# Mutating a nanobody against an NAD-dependent epimerase/dehydratase

The target was an NAD-dependent epimerase/dehydratase family protein from Fictibacillus halophilus: MYGELTKGYFDETTPIVKQHQEVYVDIKSKSEQILNEYIKKGLDVIILRPGAICAEENSYWGDRQVNRMLKTDIVDWVHPEDLVPWIHADNLAEIIYLVLSKGVCNQVYNAIDGNFPEEEFRVRLVNTLGKKLRVPNRLIERPIYSNTKIKELGYQPIKTFNQTVSNLEALVVSQL

The starting nanobody, numbered sequentially along its chain: EVQLVESGGGLVQAGGSLRLSCVASGITLGYLEHAWYRQPPGNERDWVATIQGGYTEYADSVKGRFTVSRDNAKNTLYLQMNSLEPEDTATYYCWDPLRSIWGQGTLVTVSS

Co-folded model of the target and the binder:
């Protein structure tokens, strides 16, 4: 029903406003527009667009998701069939170092490791915590964000999705 | 047990074509991201092509010559390689980024 709002292929040339209609996305796109005006005046800028930043500590998409789930009996904000444009925080740091040495000024780079299914991400955490999942009554969100541009620069991740989710599961078990 | 098994490599003359296969077992390829990488002799693995959903992406060095595709009924990922060049000589691997699993690889040698 909202296929073009919840599905699609997104590279660095896709306008941000066409990707989402949320207030948060509108504010971010206006920030990039301001930077583009300064680029025209000679400021050297590299823009990184990170995905959902995940880590085992001090991360909204990692340990803070676990903590939020611990405080409820029912998780009702995770749809198993959604894709998440995911990145480990340490891999984002690797991309920052890469673009500082090899990046082209006045360019935008999507900084993601992949578009991973919630069934293999937060649904796994729900199950490990023994919580009940109530699937939200909404359209499935399956946007696909391209990371081709950083891969052409030679980006090599140092953390993997599977190991990170396993580490978060181990964190849960250690707190029981 | 999750496995990715590549086949279809071999010796081919420059200008020729090969089709590589990657058969998955223990997982369903579906709409999820899968990729081809290659490792030239003495070098690091380089990204070649990615497929996810209905979308494909290619490294600049192979764009227009290589095509990645997927047959979900056979649970198989393909790489059609046309107009092969000696620089395409490498061991080709399929990759499952979700599970961090590589295949064993299939050697492609392009002679001049």
């Amino acid at each position: 029903m909202y296929g073009e709002l919840t599905k699609g292929y997104f590279d660095e040339t896709t306008p941000i406003v066409k990707q989402h209609q949320e207030v948060y996305v509108d504010i971010k796109s206006k920030s990039e527009q301001i930077l583009n005006e300064y680029i025209k005046k000679g400021l050297d800028v590299i823009i990184l667009r990170p995905g959902a930043i995940c880590a085992e500590e001090n991360s909204y998409w990692g340990d803070r998701q676990v903590n939020r789930m611990l405080k409820t009996d029912i998780v009702d904000w995770v749809h198993p069939e959604d894709l998440v444009p995911w990145i480990h925080a340490d891999n984002l740091a690797e991309i920052i170092y890469l673009v500082l040495s090899k990046g082209v000024c006045n360019q935008v780079y999507n900084a993601i490791d992949g578009n991973f299914p919630e069934e293999e991400f937060r649904v796994r955490l729900v199950n490990t915590l023994g919580k009940k999942l109530r699937v939200p009554n909404r359209l499935i969100e399956r946007p696909i964000y391209s990371n081709t541009k950083i891969k052409e620069l030679g980006y090599q991740p140092i953390k993997t999705f599977n190991q990170t989710v396993s580490n978060l599961e181990a964190l849960v078990v250690s707190q029981l | 047990e999750v496995q990715l098994v590549e086949s279809g490599g071999g010796l081919v003359q420059a200008g020729g074509s090969l089709r590589l296969s990657c058969v998955a077992s223990g997982i369903t390829l579906g709409y999820l991201e899968h990729a081809w990488y290659r490792q030239p002799p003495g070098n690091e693995r380089d990204w070649v092509a990615t497929i996810q959903g209905g979308y494909t992406e290619y490294a600049d060095s192979v764009k227009g010559r290589f095509t990645v595709s997927r047959d979900n009924a056979k649970n198989t990922l393909y790489l059609q390689m046309n107009s092969l060049e000696p620089e395409d000589t490498a061991t080709y691997y399929c990759w499952d980024p979700l599970r961090s699993i590589w295949g064993q690889g299939t050697l492609v040698t392009v002679s001049s």

All structures and binding changes here were predicted by computer, and none was checked by measurement.

1. The first candidate carried Q52->L in CDR2. Put simply, this made the binder stick more tightly in the prediction. Glutamine had hydrogen-bonded to target N115, including its backbone, and rested against target I144. Leucine gave up those bonds and lay against both residues, so nonpolar contact may have repaid the loss. This became the working design.

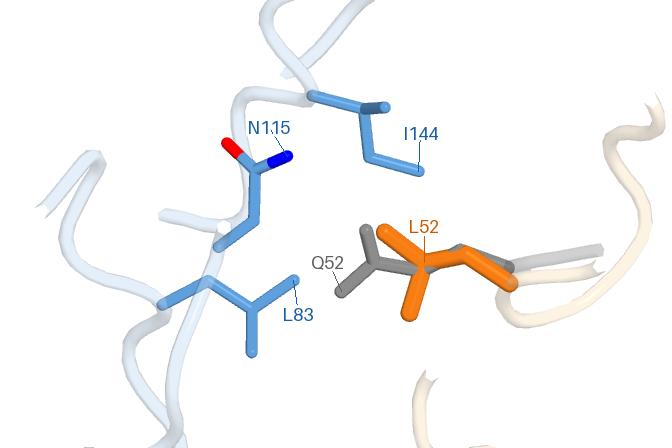
Q52->L beside target L83, N115 and I144, with the old side chain gray, the new one orange and target residues blue. Dashes in these pictures mark polar contacts in a single prediction; the text goes by what most predictions agree on, which may be fewer bonds.

2. Next came L52->Q, T56->I and P97->Q. The predicted consequence was greatly strengthened binding. Binder Q52 recovered a hydrogen bond to target N115, while position 56 still made no steady contact. In CDR3, Q97 kept proline's contact with target F116 and added a hydrogen bond to the backbone of target D113, something proline cannot donate. That bond was a plausible contributor, though its effect was not isolated. All three mutations were carried forward.

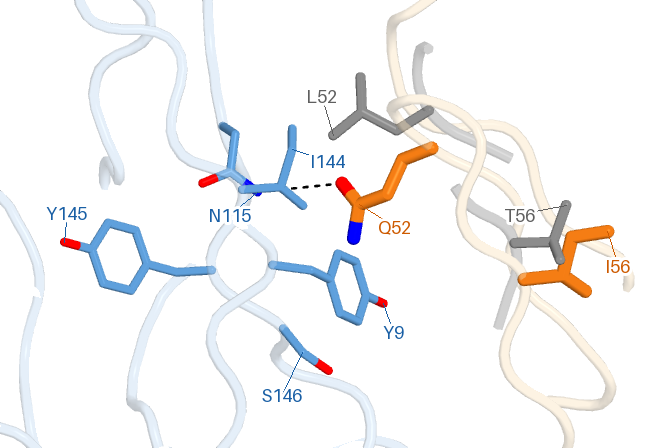
L52->Q and T56->I, with target Y9, N115, I144, Y145 and S146.

3. For L32->F, A59->I and L98->M, the computed binding change was a decrease. Binder position 32 still met target P117, position 59 still grazed target E152, and position 98 still lay against target F116, E120 and F161. These largely unchanged contacts did not explain the loss, and the working design stood.

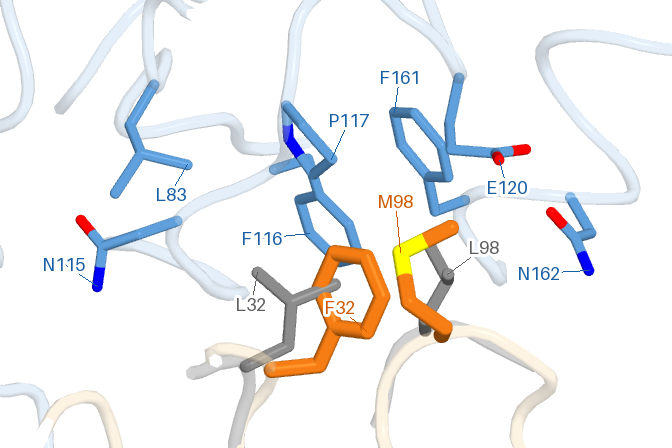
L98->M and L32->F near target F116, P117, E120 and F161.

4. This candidate combined T50->A, Y55->F and L98->V. In short, it was predicted to stick far less tightly. Alanine lacked the hydroxyl that had bonded binder T50 to target K151. Binder W47 and E57 also lost packing against target E152 and T148 respectively, and binder R45 lost a backbone hydrogen bond to target Q156. Since F55 and V98 kept their old partners, the lost contacts may have mattered, but no single mutation could be blamed. None was kept.

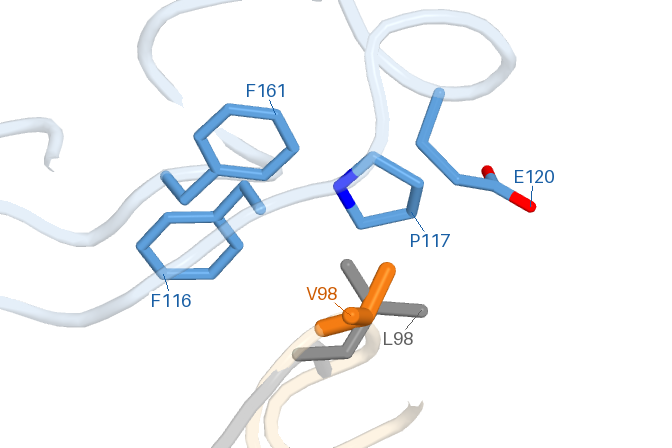
L98->V among target F116, P117, E120 and F161.

5. The modelled consequence of Y31->R, Q52->L and Q97->K was greatly weakened binding. The mutations removed the binder's Y31 ring from target L83, R142 and I144, and replaced the glutamines that bonded to target N115 and D113. The candidate could not be placed reliably on the target, so its new contacts were unknown. It was set aside.

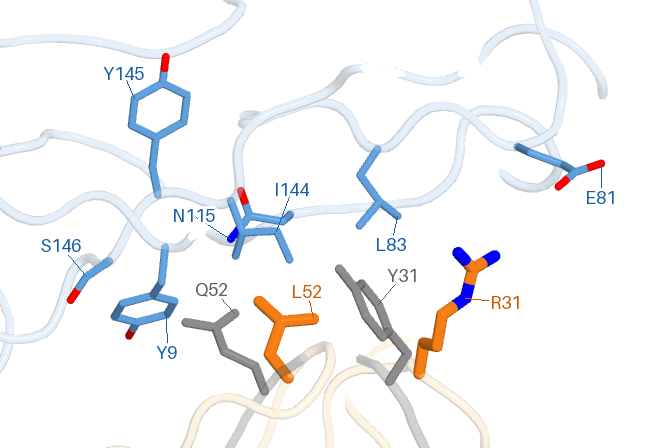
Q52->L and Y31->R, with target residues including Y9, L83, N115 and I144.

6. For Y31->T alone, the predicted change in binding was essentially none. Threonine made no steady contact where tyrosine had covered target L83, R142 and I144, while binder Y55 gained contact with target I144. The ring at 31 therefore seemed dispensable, perhaps because Y55 compensated. The working design kept Y31.

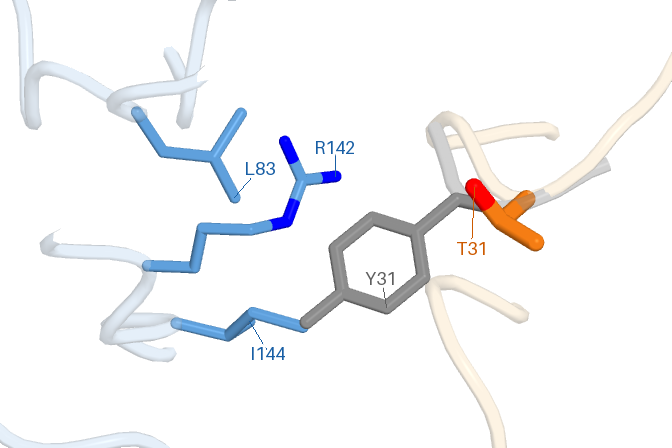
Y31->T beside target L83, R142 and I144.

7. Y31->F, E33->D and Y55->W, put simply, made the modelled binder hold on far less tightly. Binder E33 had formed a salt bridge with target K151, and binder Y55 had leaned on target Y9. The shorter aspartate might have fallen out of reach, or tryptophan might have been too bulky, but no dependable pose emerged to test either idea. The mutations were dropped.

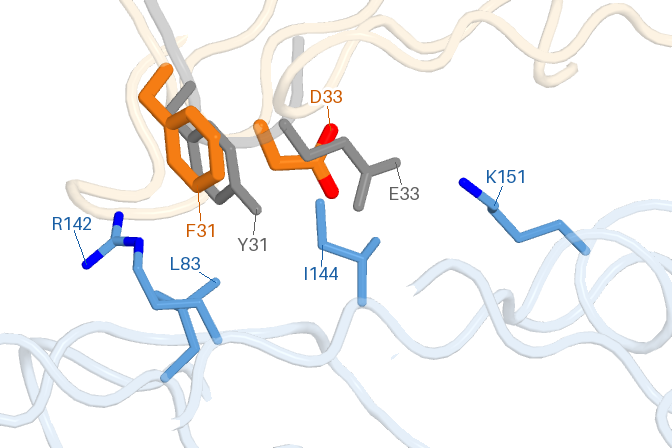
Y31->F and E33->D, with target L83, R142, I144 and K151.

8. Then came L32->G, G53->A, I56->P and Q97->N. The expected consequence was weakened binding. Glycine at 32 lost leucine's contact with target P117, and binder Y31 came away from target R142, whereas N97 preserved both of glutamine's contacts. Lost packing, or proline's restriction of the CDR2 backbone, could have been responsible. The working design was unchanged.

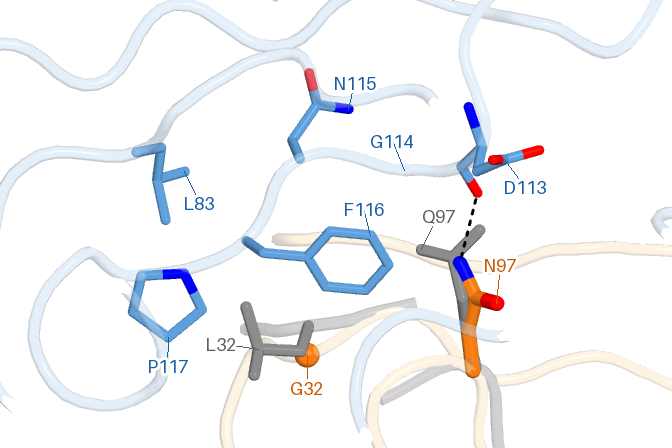
Q97->N and L32->G near target D113, N115, F116 and P117.

9. For G53->A, G54->R, I56->P and Q97->D, the computed binding change was a large decrease. The three CDR2 positions had little or no target contact before or after. D97 still touched target F116 but lost the bond to the backbone of target D113. A charged aspartate cannot donate a hydrogen bond as an amide can, which offered one explanation, alongside possible strain in CDR2. Nothing was carried forward.

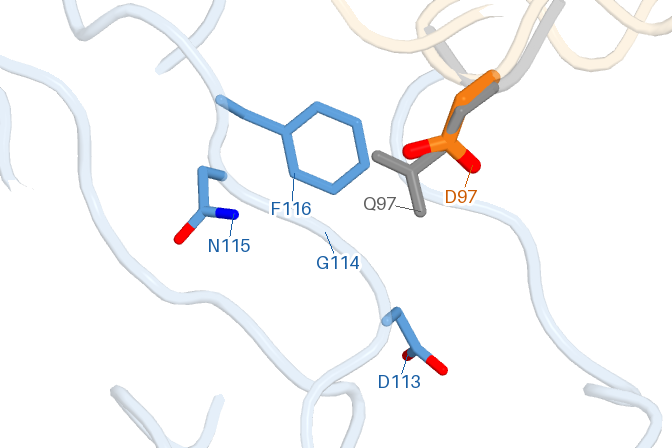
Q97->D beside target D113, G114, N115 and F116.

10. The next candidate carried G53->L, Y55->V, Q97->N and S100->G. Simply put, it was predicted to stick about as before. L53 reached target L83 and I144, V55 stayed against target Y9, and N97 kept the bond to target D113. G100 lost most of serine's contact with target T160, while binder L98 gained a backbone hydrogen bond with target N162. Gains and losses may have cancelled, and the working design stayed.

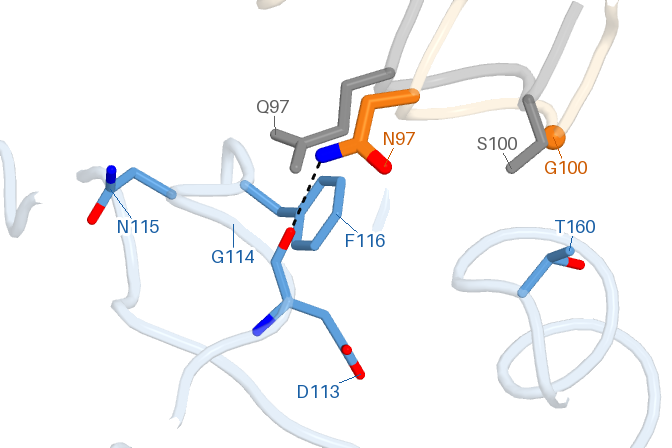
Q97->N and S100->G, with target residues including D113, F116 and T160.

11. The predicted consequence of L98->V alone was weakened binding. Valine retained target F116, E120 and F161 as neighbours and added target P117, and binder R99 gained a salt bridge with target E120. The contacts thus did not account for the result. Perhaps the longer leucine fitted this partly aromatic site more snugly. L98 was retained.

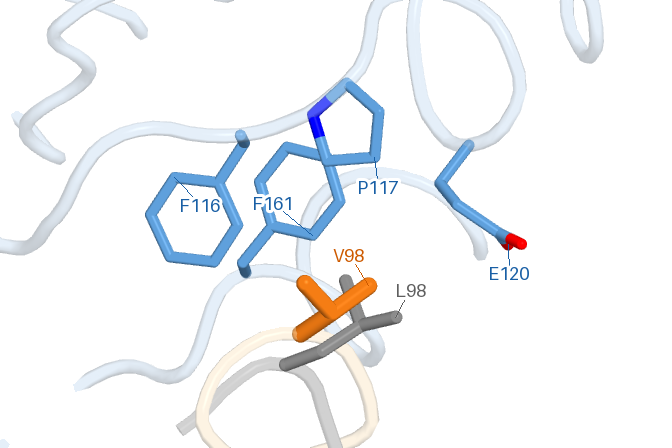
L98->V against target F116, P117, E120 and F161.

12. For Y31->R, G53->F, Y55->V and Q97->N, the modelled binding change was an increase. Where glycine had only brushed target I144, F53 lay against both target L83 and I144. V55 and N97 maintained their positions' contacts, and binder Q52 gained a hydrogen bond to target Y9. R31 traded tyrosine's packing for a potentially repulsive spot near target R142. Candidate 10 had shared V55 and N97 without a gain, so the ring on this hydrophobic patch was an attractive, though unproven, explanation. All four mutations entered the working design.

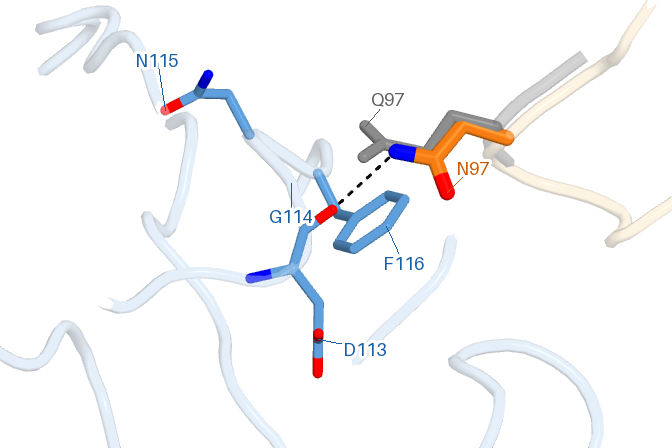
Q97->N beside target D113, G114, N115 and F116.

13. F53->L, N97->W, L98->V and S100->N, in plain terms, made the binder stick less tightly in the prediction. Tryptophan spread across target W86, D113 through F116, and F161, but lost the hydrogen bond to D113. The pose shifted, L53 left target I144, V98 left target F116, and binder E33 lost its salt bridge with target K151. New contacts, including a salt bridge from binder R31 to target E119, apparently did not compensate. The candidate was discarded.

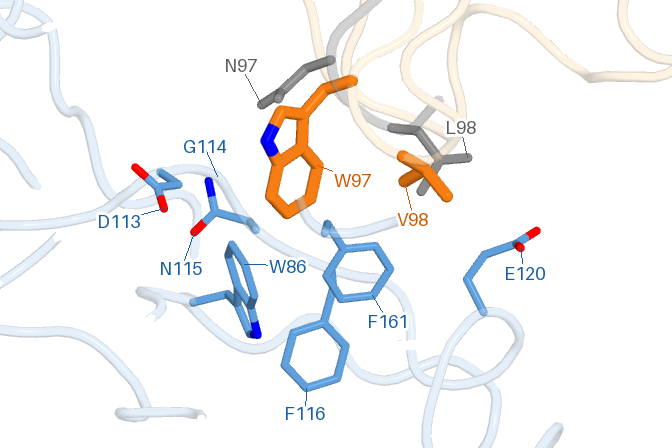
N97->W and L98->V near target W86, D113, F116, E120 and F161.

14. The computed consequence of R31->G, A59->E and N97->D was much weaker binding. No trustworthy pose was obtained, so only the old contacts offered clues. Binder position 59 had been near target E152, and position 97 had bonded to target D113. Acids there might have been repelled, and the amide donor was gone as well. The working design remained.

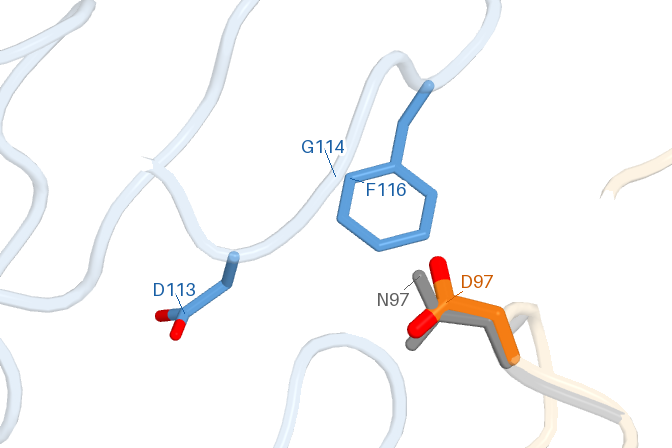
N97->D laid onto the earlier design's pose, with target D113, G114 and F116.

15. For Y58->S in CDR2, the predicted binding change was negligible. Both side chains only skimmed target E152, suggesting that the ring contributed little. Binder Q52 lost its contacts with target Y9 at no evident cost. The mutation was not adopted.

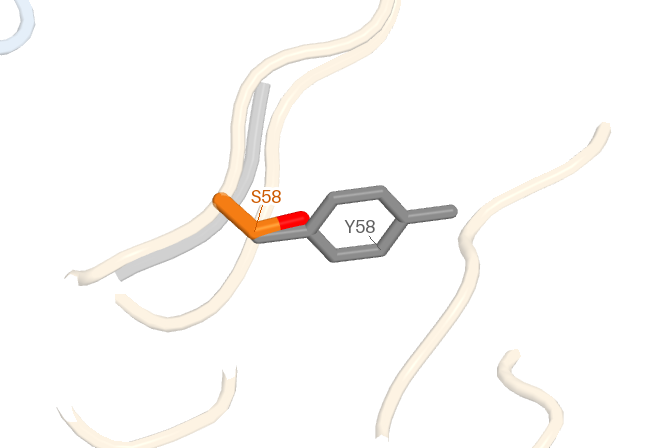
Y58->S, with no target residue close enough to be drawn.

The best design overall was candidate 12, with a confidently modelled interface and far better predicted binding than the start. It differed by Y31->R, G53->F, Y55->V, T56->I and P97->N.

Its sequence: EVQLVESGGGLVQAGGSLRLSCVASGITLGRLEHAWYRQPPGNERDWVATIQFGVIEYADSVKGRFTVSRDNAKNTLYLQMNSLEPEDTATYYCWDNLRSIWGQGTLVTVSS

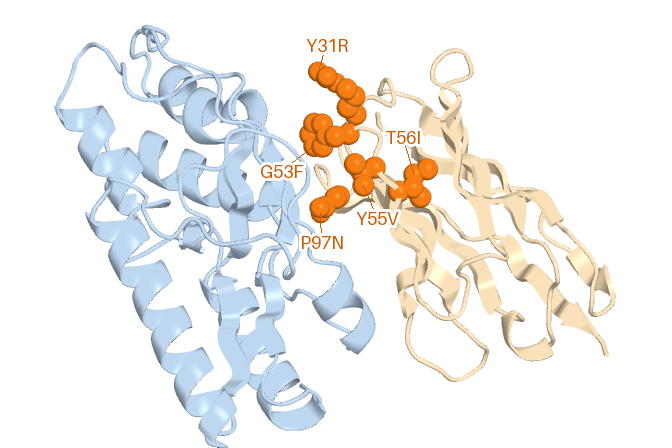
The final complex, with the target pale blue, the binder pale orange and side chains that differ from the start as orange spheres.

What did this target want from a binder? In CDR3, the predictions favored an amide, N or Q, at 97 to bond with the backbone of target D113, and leucine at 98 against target F116, E120 and F161. In CDR2, they favored a combination with phenylalanine at 53 over target L83 and I144, where valine at 55 sufficed against target Y9. Position 52 accepted glutamine or, in the starting background, leucine.

Around these, the favored interface kept binder L32 on target P117, binder E33 paired with target K151, framework W47 against target T148, K151 and E152, and binder E57 bonded to target Y9, S146 and T148, though none was tested alone. The binder's tyrosines at 31 and 58 appeared optional. The predictions disfavored valine at 98, as well as combinations that put a charge or tryptophan at 97, placed proline at 56, or shortened the partners of target K151 at binder positions 33 and 50.